Biochemist: The target is an ArsR family transcriptional regulator from Halobacteria: MSVTRRDVLEELERQSDASTGKRTSVESLADALAADERTVREQLDGLESCALADIDANGRVRITVTGEELLALDLDEMIVVDAEVTDRG

The starting antibody Fv, with heavy (HC) and light (LC) chains each numbered sequentially, is: VH: EVQLVESGGGLIQPGGSLRLSCAASGLTIRKYVMSWVRQAPGKGLEWVSVIYILGSTHYADSVKGRFTISRDNSKNTLYLQMNSLRAEDTAVYYCARGDHRLESWGQGTLVTVSS VL: DIQMTQSPSSLSASVGDRVTITCQASQDIDSDLNWYQQKPGKAPKLLIYDATALQTGVPSRFSGSGSGTDFTFTISSLQPEDIATYYCQQSFGIPWTFGQGTRLEIK

Here is the predicted structure of the unmutated complex.
Amino acid sequence: MSVTRRDVLEELERQSDASTGKRTSVESLADALAADERTVREQLDGLESCALADIDANGRVRITVTGEELLALDLDEMIVVDAEVTDRG
Amino acid sequence: EVQLVESGGGLIQPGGSLRLSCAASGLTIRKYVMSWVRQAPGKGLEWVSVIYILGSTHYADSVKGRFTISRDNSKNTLYLQMNSLRAEDTAVYYCARGDHRLESWGQGTLVTVSS
Amino acid sequence: DIQMTQSPSSLSASVGDRVTITCQASQDIDSDLNWYQQKPGKAPKLLIYDATALQTGVPSRFSGSGSGTDFTFTISSLQPEDIATYYCQQSFGIPWTFGQGTRLEIK
């Protein structure tokens, strides 16, 4: 089943923390989202390119402060920021 | 290639103010998390402040309330406004890309706070 | 705040020697540790992130290991250009604190 980048970001916020170093895994996110790990990994790569997720060298993930900022705003109105960030990447 | 160039350092008396600038080329300031880090003469490194992509800011406790990080995206420049300067603020100030992992650094600008 | 303690504070070694620097965190920081090199008169340069990952362009003689509270930075065969001060830095949580540094000199 396909999941959106927003679905992954919301679950990442539930499972990780930008300020305390708490991290999660692709497997845990996929389990919670009832989704394929490859699909979740593709969405995480997109989030990382927009600075909304941080993927460490061991493949563990956490939400960034920017990701938390985006979710704290009225999310429907703020998706535009992602396009601007990736345009230069 | 990425270049970060700090300026605005100098000699100032305690209680004074300075504004540091970090002009960027090869990277667009708006797209990245940016930090200031300082190093007192003969001492180690201390993270000072960070500004995130959507504008949240954080500060080390030692400078909170006195220093303000900001940026002007049209000039591709990061700033550090330093008020109520103290002798212990004497340091080389670096700008760098990132927050928890500092990947690109400028060459630094020296701030000396002395009577 | 998480305190980072490096050992030794300084050391001298000969070209070709294996050099080891340690860093201890005041709490469990998982693998969230970076190593920086600062040559005299220059800005710091990131060498290793996430305890073990080599930054792009960094020679393979540099390596890092450890997790939890105890971390090690190793230069497998010291070169003359490795004269520098080395800093560990925890990347676990704000404020991101540095060790006091280890000054490395060539005999």
């Amino acid at each position: 089943m396909s999941v959106t980048r927003r679905d992954v970001l919301e679950e990442l916020e539930r499972q990780s923390d930008a300020s305390t170093g708490k991290r999660t895994s692709v497997e845990s996110l996929a389990d919670a989202l009832a989704a394929d790990e490859r699909t979740v990994r593709e969405q995480l790569d997109g989030l990382e390119s927009c600075a909304l997720a941080d993927i460490d060298a061991n493949g563990r993930v956490r939400i960034t402060v920017t990701g938390e900022e985006l979710l704290a705003l009225d999310l429907d109105e703020m998706i535009v920021v992602d396009a601007e960030v990736t345009d230069r990447g | 290639e990425v270049q970060l160039v700090e300026s605005g350092g100098g000699l100032i008396q305690p209680g004074g103010s300075l504004r540091l600038s970090c002009a960027a080329s090869g990277l667009t300031i708006r797209k990245y998390v940016m930090s200031w880090v300082r190093q007192a003469p003969g001492k180690g490194l201390e993270w000072v402040s960070v500004i995130y992509i959507l504008g949240s800011t954080h500060y080390a406790d030692s400078v909170k309330g006195r220093f303000t990080i900001s940026r002007d995206n049209s000039k591709n420049t990061l700033y550090l406004q330093m008020n109520s300067l103290r002798a212990e603020d004497t340091a080389v100030y670096y700008c760098a890309r990132g927050d928890h992992r500092l990947e690109s650094w400028g060459q630094g600008t020296l701030v000396t706070v002395s009577s | 705040d998480i305190q980072m303690t490096q050992s030794p504070s300084s050391l001298s070694a000969s070209v070709g020697d294996r050099v080891t620097i340690t860093c201890q965190a005041s709490q469990d920081i998982d693998s969230d540790l970076n190593w920086y090199q600062q040559k005299p008169g220059k800005a710091p340069k990131l060498l290793i992130y996430d305890a073990t990952a080599l930054q792009t362009g960094v020679p393979s003689r540099f390596s890092g290991s450890g997790s939890g509270t105890d971390f090690t930075f190793t230069i497998s065969s010291l070169q003359p250009e490795d004269i520098a001060t080395y800093y560990c830095q925890q990347s676990f949580g704000i404020p991101w604190t540095f060790g006091q540094g280890t000054r490395l000199e060539i005999k």

Structural biologist: All structures and binding outcomes here are computed predictions, not assay measurements.

Biochemist: Would LC S31I disrupt binding to the target?

Structural biologist: No, it is predicted to enhance binding. In CDR-L1, Ser31 only grazes target Asn58, whereas isoleucine packs against target Asp56. LC Asp32 also loses a like-charge approach to Asp56. Added packing and less repulsion may both help. This becomes the parent sequence.

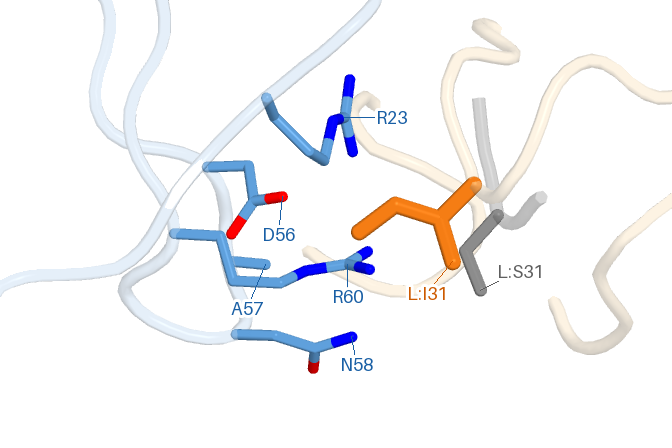
LC S31I near target Asp56 and Asn58, with the old side chain gray, the new one orange and target residues blue. Throughout, dashed lines are the polar contacts of just the one model drawn; only those that persist from model to model count as bonds in the text.

Biochemist: Can you tell me whether LC F92H damages the interface?

Structural biologist: No, predicted binding holds about level. In CDR-L3, either ring lies against target Thr20 and Gly21, and the backbone hydrogen bond to target Arg62 persists. Histidine adds a hydrogen bond to the Thr20 backbone, with no evident benefit. Phe92 stays.

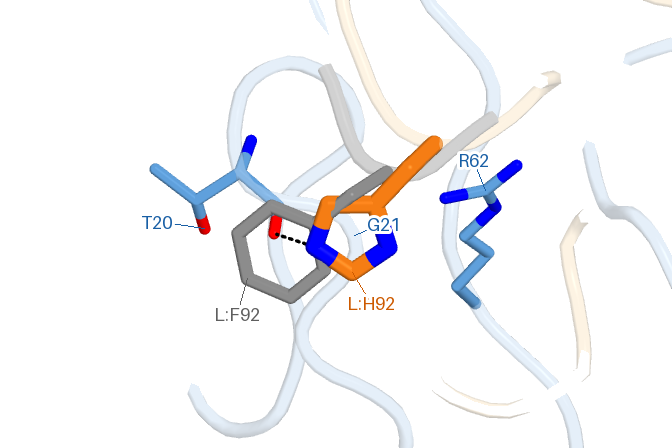
LC F92H with target Thr20, Gly21 and Arg62.

Biochemist: Does LC I31V reduce affinity?

Structural biologist: Yes, it reduces predicted affinity. One carbon shorter, valine loses the packing on target Asp56 and only brushes Asn58 and Arg60. LC Asp50 also stops packing against target Ala57. Isoleucine's reach seems to matter, so it stays.

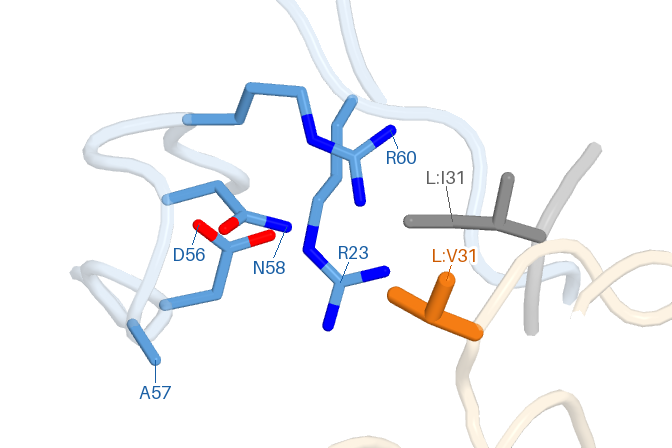
LC I31V with target Asp56, Asn58 and Arg60.

Biochemist: Would LC D50N disrupt binding?

Structural biologist: Yes, severely, in the prediction. Asp50, in CDR-L2, rests against target Asp56 and Ala57 and hydrogen-bonds to the Ala57 backbone. With asparagine, no reliable binding arrangement emerges. Their shapes are similar, so the carboxylate may matter, though the contacts don't explain so large a loss.

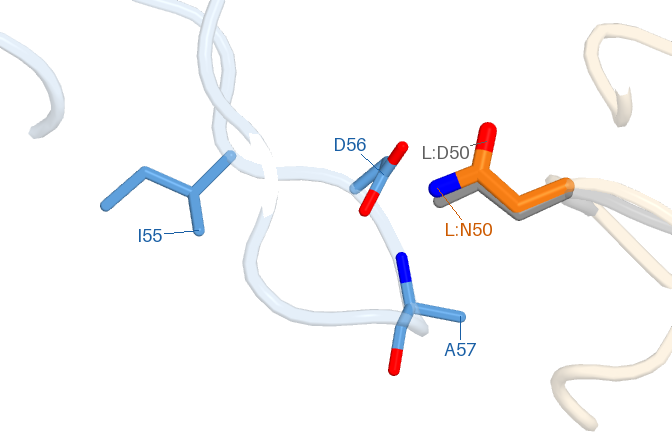
LC D50N overlaid on the parent pose, with target Ile55, Asp56 and Ala57.

Biochemist: Does HC Y52I damage the interface?

Structural biologist: Yes, predicted binding suffers badly. Tyr52, in CDR-H2, packs against Val65 on a target helix, and the isoleucine design cannot be placed with confidence. A branched hydrophobic side chain apparently cannot replace the broad ring.

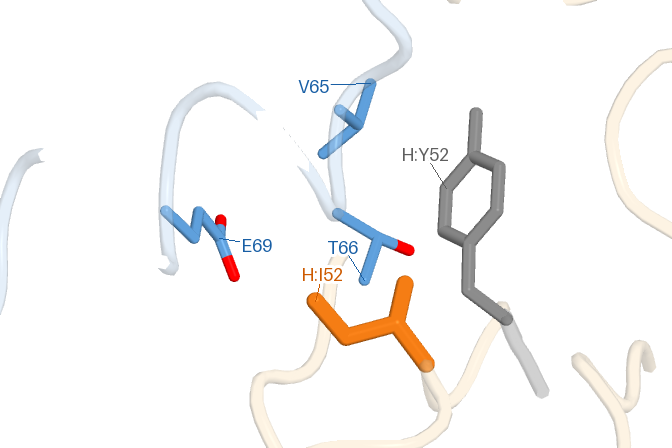
HC Y52I with target Val65, Thr66 and Glu69.

Biochemist: Does HC Y52V/H100Q reduce affinity?

Structural biologist: Yes, predicted affinity falls sharply, and the docking is uncertain. The design replaces both the ring against target Val65 and a CDR-H3 histidine that only skims target Asp54 and Arg62. I suspect the lost ring, but this pair cannot separate the two.

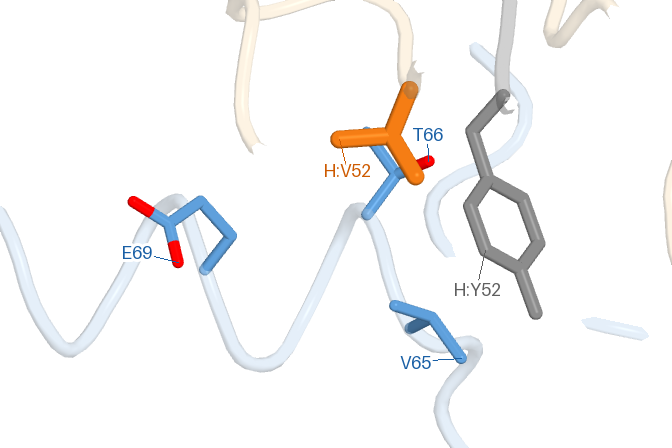
HC Y52V with target Val65, Thr66 and Glu69.

Biochemist: Would HC Y52F/LC I31Y disrupt binding?

Structural biologist: Yes, modelled binding weakens. Phenylalanine still packs against target Val65, but LC Tyr31 finds no lasting contact where isoleucine met target Asp56. That points toward position 31, although the missing hydroxyl at HC 52 could also contribute.

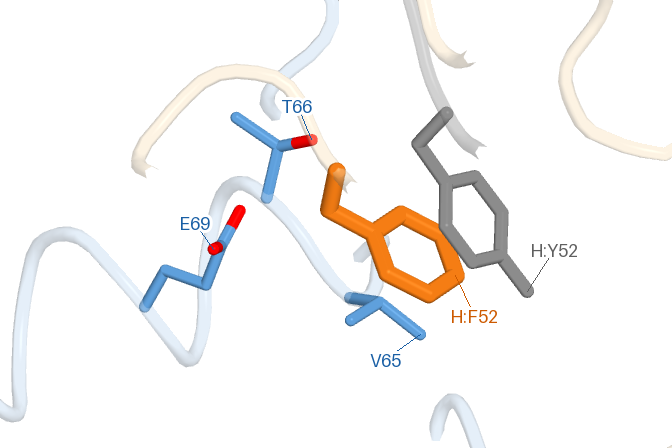
HC Y52F with target Val65, Thr66 and Glu69.

Biochemist: Would you be able to tell me whether HC S56R damages the interface?

Structural biologist: No, binding is expected to hold about steady. Ser56, in CDR-H2, packs against and hydrogen-bonds to target Glu69. Arginine keeps the packing, bonds to Glu69 through its backbone and forms a salt bridge with target Glu68. The charge suits this acidic helix but brings no clear gain, so the parent sequence stands.

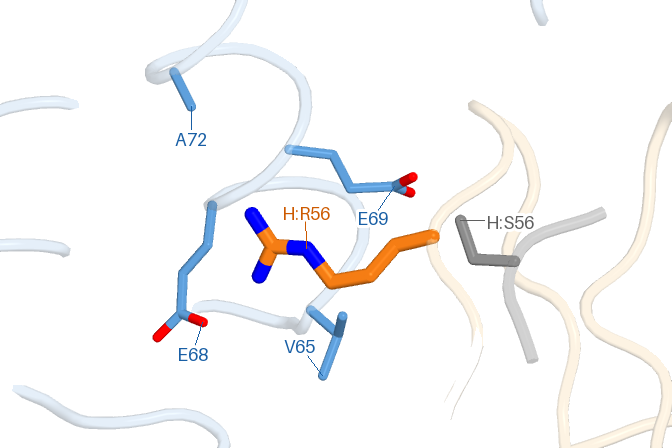
HC S56R with target Glu68 and Glu69.

Biochemist: Does HC Y52K reduce affinity?

Structural biologist: Yes, the predicted drop is large, with no dependable pose. Flexible, charged lysine is probably a poor substitute for a ring against nonpolar target Val65, even with acidic residues nearby.

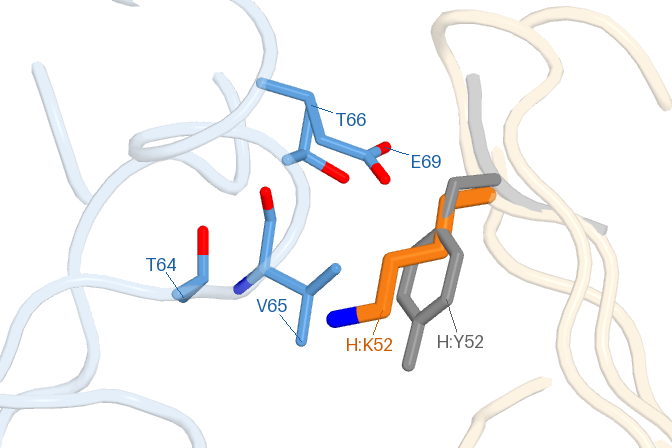
HC Y52K overlaid on the parent pose, with target Val65, Thr66 and Glu69.

Biochemist: Would HC S56K/LC S91G disrupt binding?

Structural biologist: No, predicted binding improves. Lys56 packs against target Glu69, with a backbone hydrogen bond in place of serine's bond. In CDR-L3, Gly91 retains the backbone hydrogen bond to target Arg62, which needs no side chain. Lysine may suit the acidic surroundings, or glycine may ease the loop's fit, but neither is isolated. Both join the parent sequence.

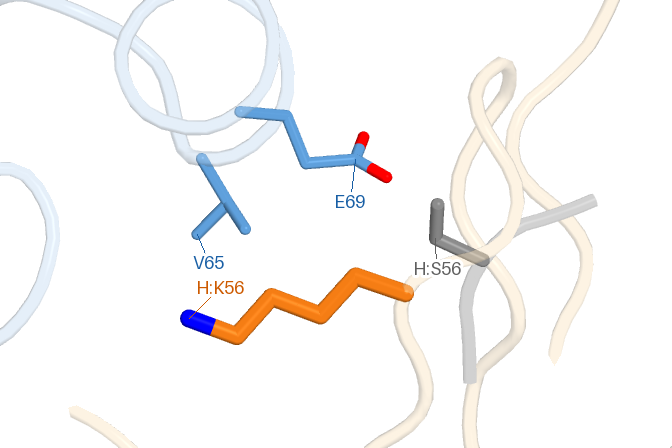
HC S56K with target Val65 and Glu69.

Biochemist: Can you tell whether LC D50S damages the interface?

Structural biologist: Yes, modelled binding suffers greatly. Serine still touches target Ala57 but loses the hydrogen bond to its backbone and the packing on Asp56. A new salt bridge from LC Asp32 to target Arg62 doesn't compensate. Together with asparagine, this suggests that both aspartate's shape and its charge count.

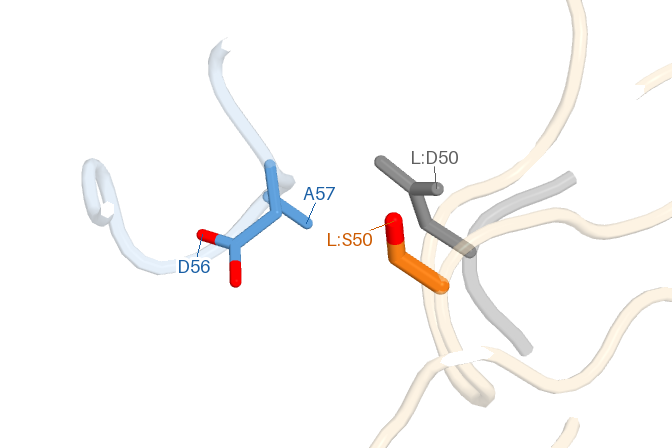
LC D50S with target Asp56 and Ala57.

Biochemist: Does LC D30W reduce affinity?

Structural biologist: Yes, computed affinity drops. Asp30, in CDR-L1, forms a salt bridge with target Arg60 while sitting near the like-charged Asp56. Tryptophan removes that repulsion and packs against Arg60, but the ion pair is apparently worth more.

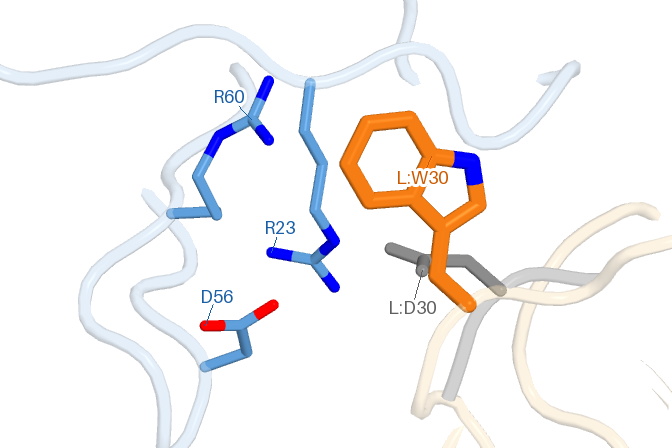
LC D30W with target Arg23, Asp56 and Arg60.

Biochemist: Would HC R101Y disrupt binding?

Structural biologist: Yes, binding is predicted to weaken. Arg101, in CDR-H3, lies near target Arg88, another positive charge, while tyrosine makes no persistent contact. The pose shifts: HC His100 gains a hydrogen bond to target Asp54 and LC Asp32 a salt bridge to target Arg62, but LC Phe92 loses its backbone bond to Arg62. That rearrangement may outweigh the relieved repulsion.

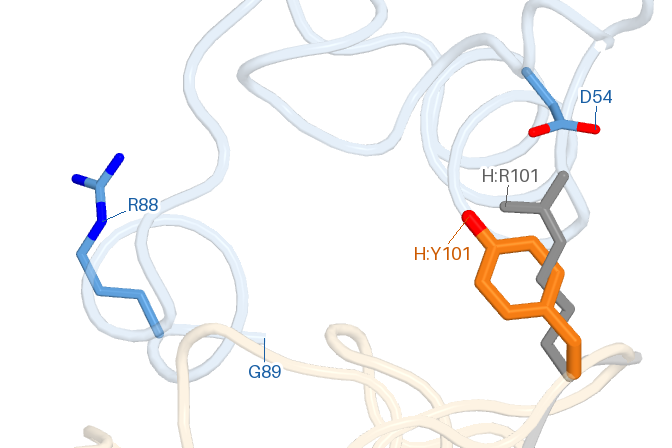
HC R101Y with target Asp54, Arg88 and Gly89.

Biochemist: Does HC H100I damage the interface?

Structural biologist: No, it likely benefits binding, going by the prediction. His100 hardly reaches target Asp54, Arg62 and Arg88, whereas isoleucine packs against Asp54. Salt bridges form from HC Arg101 to Asp54 and from LC Asp32 to Arg62, although Arg101 also nears target Arg23. Isoleucine may help by seating its neighbours better. This is the new parent sequence.

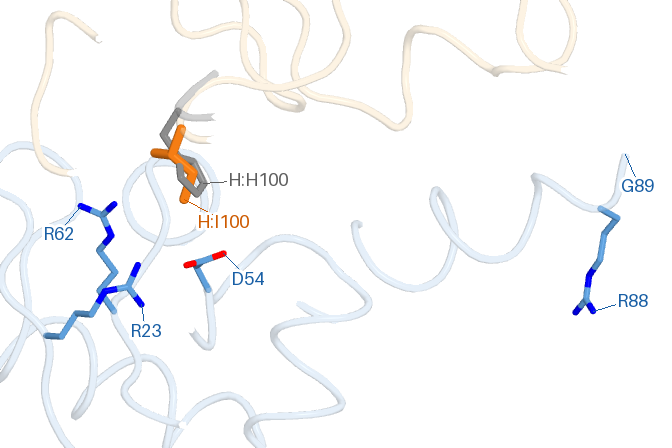
HC H100I with target Arg23, Asp54, Arg62 and Arg88.

Biochemist: Does LC F92Y reduce affinity?

Structural biologist: No, predicted affinity is about the same. Tyrosine preserves the packing on target Thr20 and Gly21 and the backbone bonds to Gly21 and Arg62. As with histidine, an extra hydrogen bond to the Thr20 backbone brings no clear gain, perhaps because it merely replaces one to water. Phe92 stays.

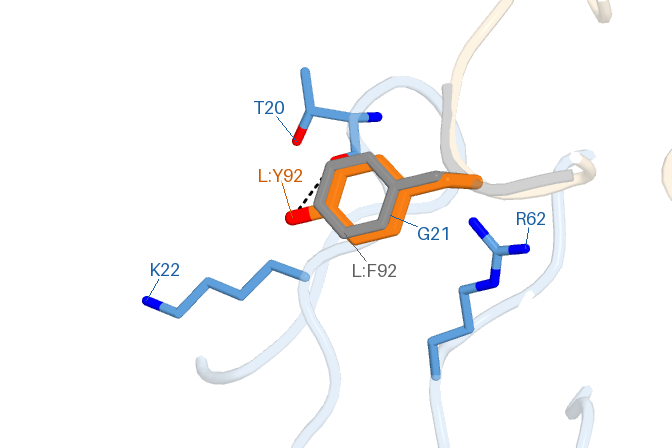
LC F92Y with target Thr20, Gly21 and Arg62.

Biochemist: Would HC Y52V alone disrupt binding?

Structural biologist: Yes, predicted binding is heavily disrupted. Without the ring against target Val65, no convincing complex emerges. Valine could therefore account for the earlier Y52V/H100Q loss by itself.

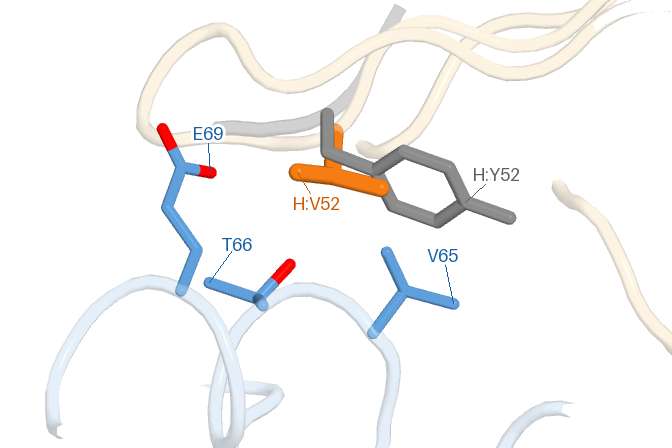
HC Y52V with target Val65, Thr66 and Glu69.

Biochemist: Which design is best overall?

Structural biologist: The one carrying HC S56K/H100I and LC S31I/S91G, which has a confidently modelled interface and is predicted to bind far better than the start: VH: EVQLVESGGGLIQPGGSLRLSCAASGLTIRKYVMSWVRQAPGKGLEWVSVIYILGKTHYADSVKGRFTISRDNSKNTLYLQMNSLRAEDTAVYYCARGDIRLESWGQGTLVTVSS VL: DIQMTQSPSSLSASVGDRVTITCQASQDIDIDLNWYQQKPGKAPKLLIYDATALQTGVPSRFSGSGSGTDFTFTISSLQPEDIATYYCQQGFGIPWTFGQGTRLEIK

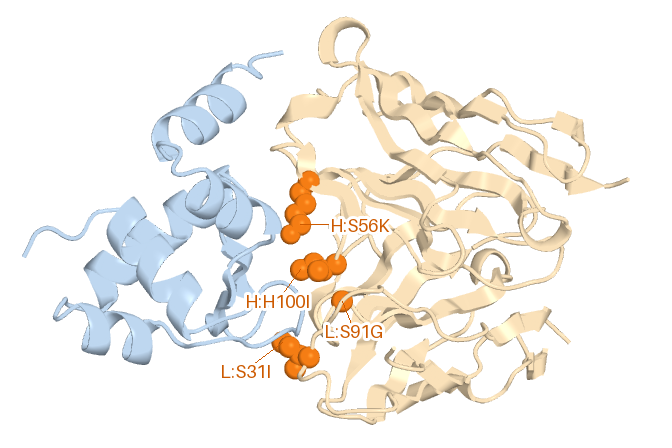
The final complex, with the target pale blue, the binder pale orange and the substituted side chains as orange spheres.

Biochemist: What does this target want from a binder?

Structural biologist: Along the target helix, the predictions favor an aromatic ring at HC 52 against Val65, with HC Ile53 on Thr66 and HC Leu54 on Thr66, Glu69 and Leu70. HC Lys56 suits Glu69, though its advantage appears only together with LC Gly91.

They favor isoleucine at HC 100 and LC 31, packing against target Asp54 and Asp56 respectively, and aspartate at LC 50 against Ala57. Charges pair up too: LC Asp30 with target Arg60, LC Asp32 with target Arg23 and Arg62, and HC Arg101 with target Asp54. LC 92 accepts phenylalanine, histidine or tyrosine over target Thr20 and Gly21.

Above all, the predictions argue against losing the ring at HC 52 or replacing LC Asp50. Shortening LC Ile31 also costs, as does trading LC Asp30 or HC Arg101 for an aromatic residue, even when that removes a repulsion.